# Reviewing a nanobody against Gigasporaceae L-dopachrome isomerase

The surface this nanobody covers on L-dopachrome isomerase from Gigasporaceae is mostly loop, with a short stretch of helix. It brings together both ends of the target chain and mixes aromatic rings and prolines with charged and polar side chains.

Target sequence: MPSVEVKTNVKVPDKITFLQALTDKGAEILNKPKEYMQIILEDEVAMTFAGTSDPTFCVNIFSRNSFSNLSKNTEMSQEFSKFIEEKLCIPPNRGYFFLKDPGEHRCGWNNKTFP

Starting nanobody: QVQLQESGGGLVQAGGSLRLSCAASGGTSSIDAVGWFRQAPGKEREFVAASLWNGRFTYYADSVRGRFTISRDNAKNTVYLEMNSLKPEDTAVYYCAASDIPSDDFDDPRYYAFWGQGTQVTVSS

Structure prediction before any mutation:
Amino acid sequence: MPSVEVKTNVKVPDKITFLQALTDKGAEILNKPKEYMQIILEDEVAMTFAGTSDPTFCVNIFSRNSFSNLSKNTEMSQEFSKFIEEKLCIPPNRGYFFLKDPGEHRCGWNNKTFP
Amino acid sequence: QVQLQESGGGLVQAGGSLRLSCAASGGTSSIDAVGWFRQAPGKEREFVAASLWNGRFTYYADSVRGRFTISRDNAKNTVYLEMNSLKPEDTAVYYCAASDIPSDDFDDPRYYAFWGQGTQVTVSS
Repeated sequence: MPSVEVKTNVKVPDKITFLQALTDKGAEILNKPKEYMQIILEDEVAMTFAGTSDPTFCVNIFSRNSFSNLSKNTEMSQEFSKFIEEKLCIPPNRGYFFLKDPGEHRCGWNNKTFP
Repeated sequence: QVQLQESGGGLVQAGGSLRLSCAASGGTSSIDAVGWFRQAPGKEREFVAASLWNGRFTYYADSVRGRFTISRDNAKNTVYLEMNSLKPEDTAVYYCAASDIPSDDFDDPRYYAFWGQGTQVTVSS
């Protein structure tokens, strides 16, 4: 089950529109059904990056079996960067994307874990 | 318990077409996704195509992308695999499978709890 967590020090005025847009884009980038997506947004977070509090982000992307191809990982980072820059006006060099595979039986849902 | 029955297999010439059917019965409200797998003699079972039960997402193996189409008839609880431009390499027993959990990896048979008995497809050169 893919989960995308966005933390930023920027205010997001229409959070629901942001969440819906990232659901669609995240599903497209990860090639997963949007029915499986979870999106979490934390805006106006106290953050610094490279020693300043200028606009920044931290994005954690959890997805099973999505990150084994290193060149595709670079492409995914670029696509998520385009989304962040378009929606938040934060340049790609002002934050990190973490691509995380939780591994077998390390994501729980409905009283079970996924293979 | 979900029961799956394949039909529509047969013998066809290379370049021809077939449509496989998978009829689902018995507790179909629990189905999340349906997939098609195939197994040729002496080979491992391989993934062909999958769809969410609601039809909103489809996923294909690279070897069949553009030639095969998975679809569903909601009224009949039936999933179809339309196979076009068939090649001798497509010769196999084709199995329908259903999952009752969300699959993060549609080509992994461990996500599919229910399996049909299979239908033979033979493509002559």

Every structure and binding outcome here is computed, and none is measured. Numbering runs sequentially along each chain, without an antibody scheme. Swaps are always in the binder, and each mutant is compared with its parent, the best design so far.

## 1. L52→I and S103→F

In CDR2, L52 rests against target P33 and Y36, while in CDR3 the backbone of S103 hydrogen-bonds to Y36. With both swaps, predicted binding rises, and this mutant becomes the parent.

I52 adds target E35 to its contacts, and F103 lies against target M1, R64 and F114. Burying this ring may outweigh several lost hydrogen bonds, although neither swap can be credited alone.

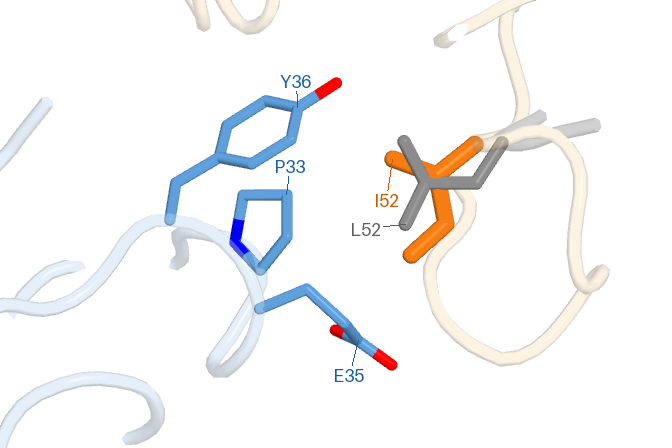
L52→I beside target P33, E35 and Y36, with the old side chain gray, the new one orange and target residues blue. In every panel, a dashed line is a polar contact in that particular model; some don't hold up in repeat predictions, and the text doesn't count them.

## 2. P102→F and F103→I

P102 in CDR3 nestles among target Y36, W109 and F114, and F103 meets target M1, R64 and F114. Modelled binding worsens sharply, so the parent stays.

The mutant has no reliable placement. Phenylalanine may crowd the proline's niche, and isoleucine may cover less than the ring it replaces, but the effects cannot be separated.

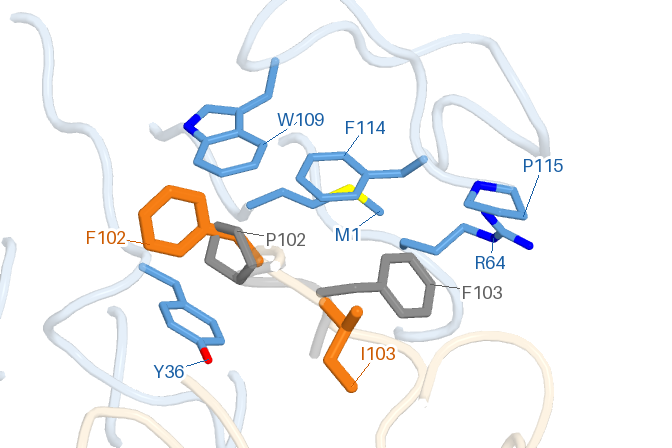
P102→F and F103→I laid onto the parent's pose, with target M1, Y36, R64, W109, F114 and P115.

## 3. S99→I

S99 in CDR3 makes no consistent contact with the target. The computed effect on binding is favorable, and the swap is carried forward.

I99 also lacks a steady partner. Elsewhere, F103 gains target P115 and binder R110 loses its salt bridge to target E104. Isoleucine may help shape the loop, but direct contacts do not explain the gain.

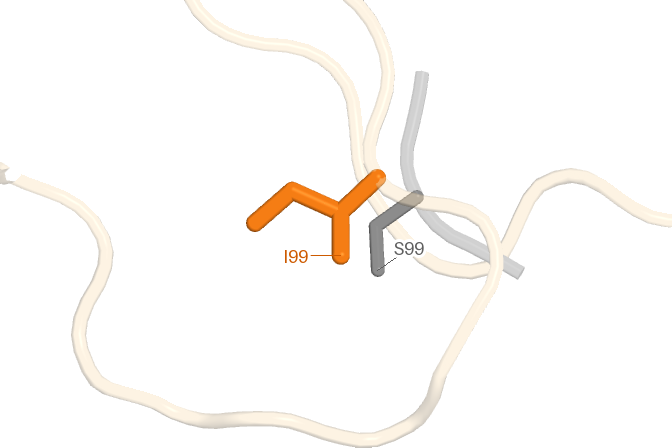
S99→I, with no target residue near enough to draw.

## 4. Y111→R

Y111 in CDR3 leans on the target's last residue, P115. Per the model, the swap probably impairs recognition, and it is dropped.

R111 still touches P115 and hydrogen-bonds to its backbone, but sits close to target R64. Repulsion between the two positive charges is the likely cost.

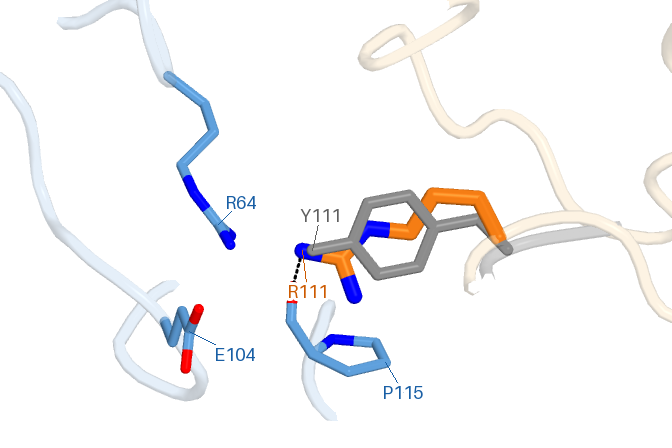
Y111→R with target R64, E104 and P115.

## 5. F103→R

F103 now spans target M1, R64, F114 and P115. With arginine there, predicted binding drops steeply, and the parent is kept.

No dependable pose emerges. A positive charge probably suits neither the nonpolar side chains of this patch nor target R64.

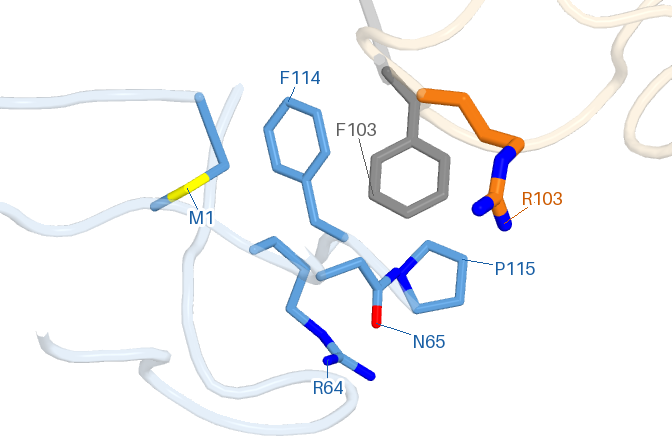
F103→R with target M1, R64, N65, F114 and P115.

## 6. I101→V and P102→V

Both CDR3 residues touch target W109 and F114, and P102 also meets Y36. Binding is predicted to worsen greatly, so neither swap is kept.

The binding geometry is unresolved. Valine shortens the reach of position 101 and removes proline's backbone constraint at 102, and either change could loosen the fit against the target's rings.

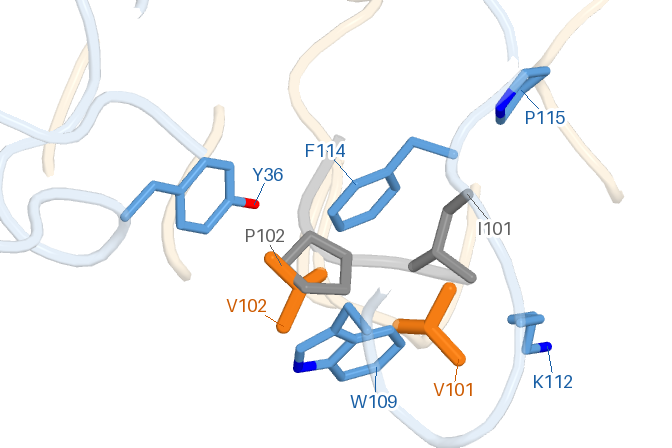
I101→V and P102→V laid onto the parent's pose, with target Y36, W109, K112, F114 and P115.

## 7. F57→Y and F103→N

F57 in CDR2 lies along target N31, K32 and P33, while F103 covers target M1, R64, F114 and P115. The modelled effect is strongly unfavorable, and the parent stands.

The mutant cannot be placed with confidence. Given mutant 5, losing the ring at 103 is a plausible cause, and tyrosine's own effect remains unknown.

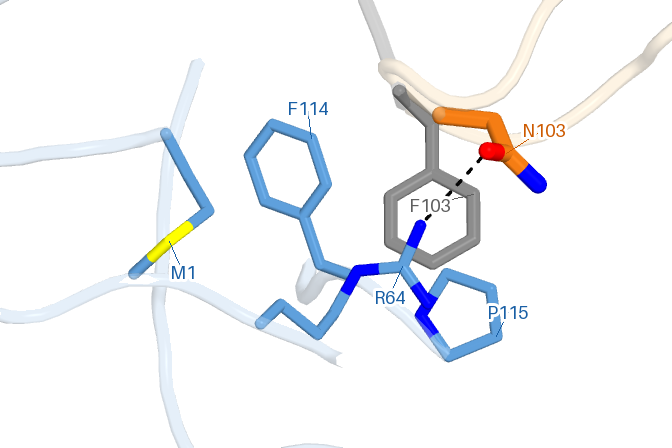
F103→N with target M1, R64, F114 and P115.

## 8. I52→M

In the parent, I52 touches target P33 and E35. The model suggests that methionine impairs recognition, so isoleucine stays.

M52 also reaches target Y36, and polar contacts appear elsewhere, but I101 loses target W109 and F103 loses target P115. The longer, flexible chain may shift the binder at the expense of CDR3 packing.

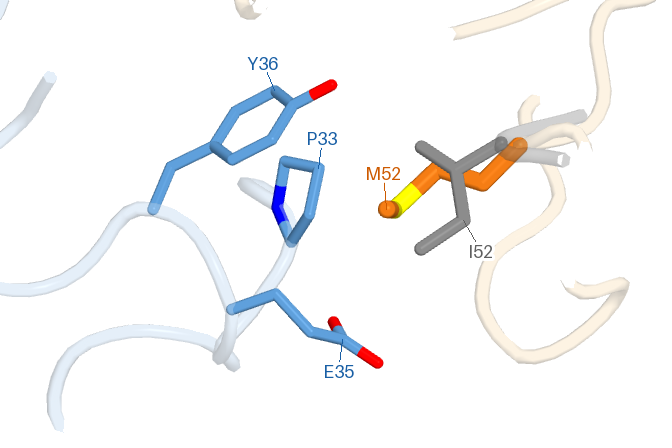
I52→M with target P33, E35 and Y36.

## 9. Y111→T

Y111 rests against target P115. Given threonine, predicted binding stays about level, and the parent is retained.

T111 has no persistent target contact. The tyrosine's packing therefore seems dispensable, which supports charge as the problem in mutant 4.

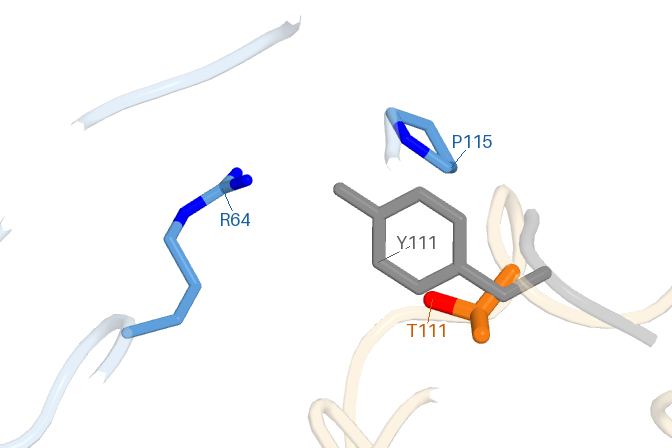
Y111→T with target R64 and P115.

## 10. I52→L and F103→N

I52 contacts target P33 and E35, and F103 contacts target M1, R64, F114 and P115. Computed binding worsens markedly, and both swaps are discarded.

L52 keeps only P33. N103 hydrogen-bonds to R64 but loses the ring's packing, while binder I101 and P102 both leave target F114. A small amide seems a poor substitute for broad nonpolar contact, though leucine may contribute to the loss.

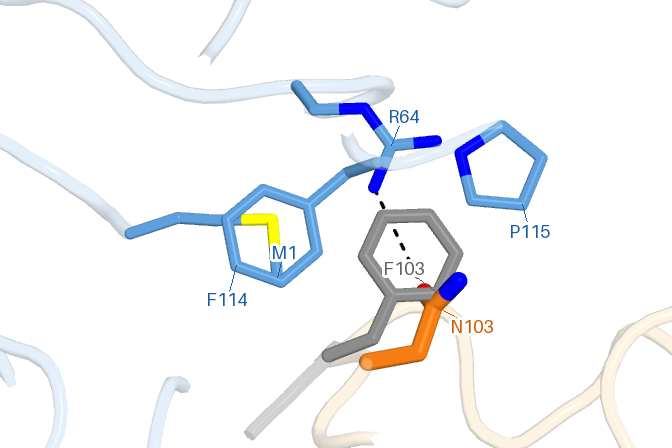
F103→N with target M1, R64, F114 and P115.

## 11. D32→L

Binder D32, in CDR1, only grazes target Y36. The expected effect on binding is unfavorable, so aspartate stays.

L32 makes equally little contact, and among shifts elsewhere F103 loses target P115. Leucine may be left exposed to water, but the contacts offer no clear explanation.

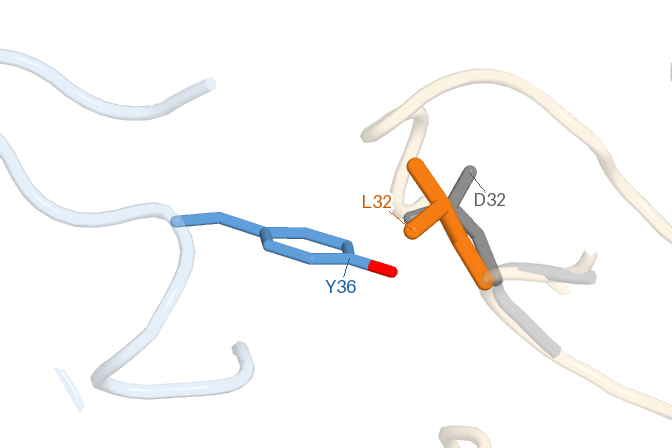
D32→L with target Y36.

## 12. F57→S and F106→G

F57 covers target N31, K32 and P33, and F106 in CDR3 also meets P33. Per the model, the pair probably impairs recognition severely, and the parent is unchanged.

No convincing pose is found. Removing both rings likely strips much of the packing around target P33, and glycine may also slacken CDR3.

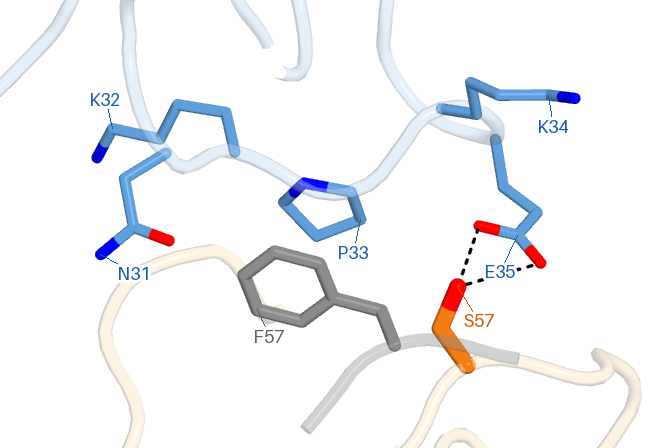
F57→S with target N31, K32, P33, K34 and E35.

## 13. F103→A and Y111→R

F103 sits against target M1, R64, F114 and P115, sharing the last with Y111. With these swaps, predicted binding falls far below the parent's, and neither is adopted.

The pose is uncertain. Because Y111→R alone costs less, trimming the ring at 103 to a methyl group probably adds to the damage.

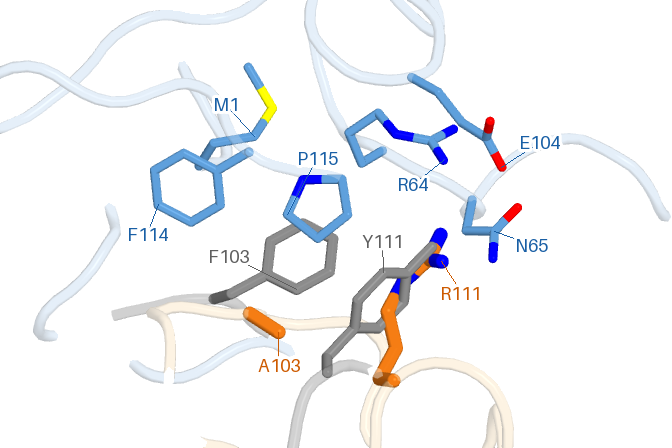
F103→A and Y111→R with target M1, R64, N65, E104, F114 and P115.

## 14. F57→V

F57 lies across target N31, K32 and P33. Modelled binding becomes much worse, so phenylalanine remains.

The mutant finds no well-defined position. This swap isolates 57 and suggests that being hydrophobic is not enough, since valine probably cannot span the loop as a flat ring does.

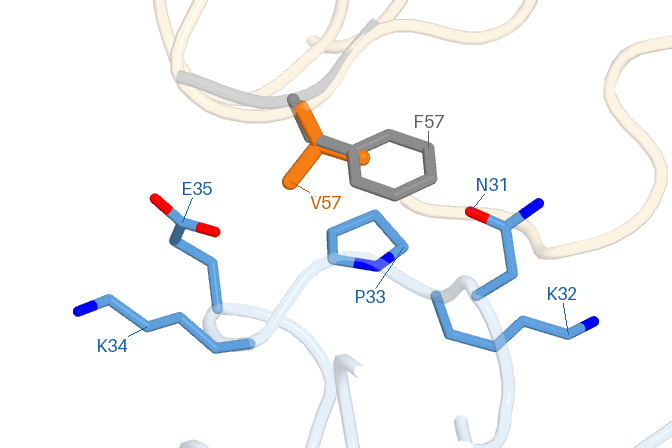
F57→V laid onto the parent's pose, with target N31, K32, P33, K34 and E35.

## 15. I52→G

I52 fits against target P33 and E35. The predicted effect is heavily unfavorable, and the parent holds.

G52 loses those contacts, and binder F57 slips from target N31 and K32 toward E35. The side chain at 52 probably both fills space and positions the neighboring ring.

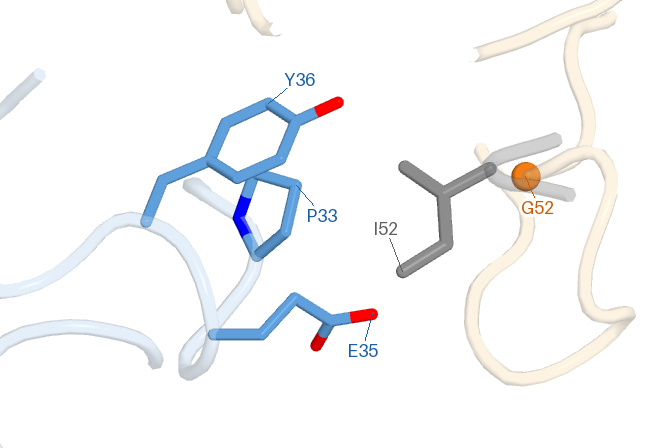
I52→G with target P33, E35 and Y36.

## 16. D105→V

D105 in CDR3 hydrogen-bonds to target N65. Per the model, valine probably enhances recognition, and this mutant becomes the parent.

V105 packs against target R64 and N65, and binder Y111 gains a hydrogen bond to R64. Valine may suit the carbon portions of these polar residues while avoiding the cost of stripping water from aspartate.

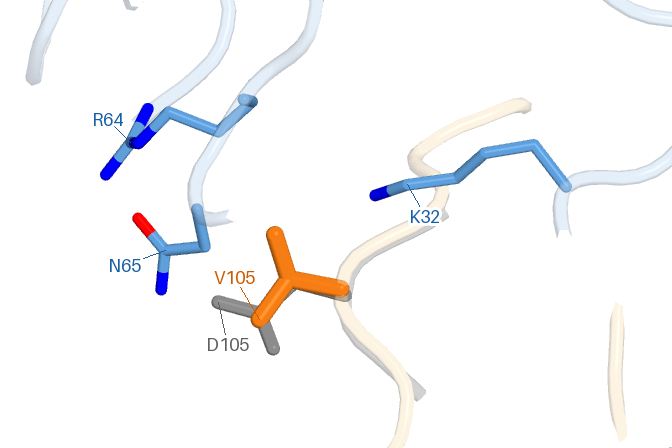
D105→V with target K32, R64 and N65.

## What this target wants from a binder

The best design is mutant 16, which carries L52→I, S99→I, S103→F and D105→V. Its predicted binding is far better than the starting nanobody's, and its interface is modelled with confidence.

Final nanobody: QVQLQESGGGLVQAGGSLRLSCAASGGTSSIDAVGWFRQAPGKEREFVAASIWNGRFTYYADSVRGRFTISRDNAKNTVYLEMNSLKPEDTAVYYCAAIDIPFDVFDDPRYYAFWGQGTQVTVSS

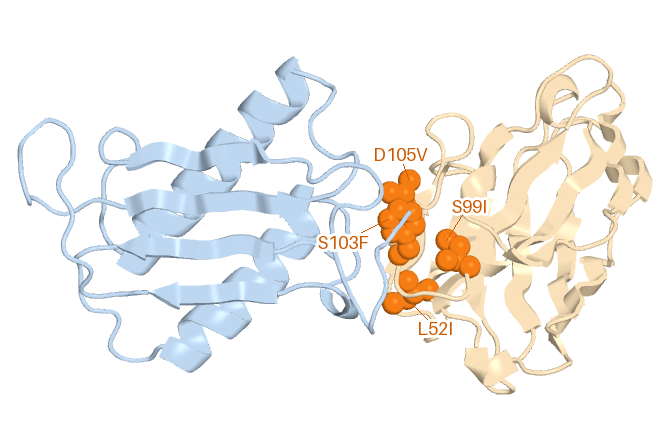
The whole final complex, with the target pale blue, the binder pale orange and side chains that differ from the start as orange spheres.

The predictions favor nonpolar packing on two neighboring patches. Around target P33, they favor a ring at binder position 57, supported by isoleucine at 52. On the second patch, they favor phenylalanine at 103 against target M1, R64, F114 and P115, with valine at 105 beside R64 and N65. Isoleucine at 99 appears to help indirectly.

Binder I101, P102 and F106 look worth keeping, although they are changed only in paired swaps. Binder N54 and D104 supply untested polar contacts, the former to target E35 and the latter to target M1 and K32. Position 111 tolerates threonine, at least before V105 is present.

The predictions disfavor arginine at 103 or 111 near target R64, smaller replacements for the rings at 57 and 103, and glycine or methionine at 52. They also disfavor leucine at binder position 32, where added hydrophobic bulk finds almost nothing to pack against.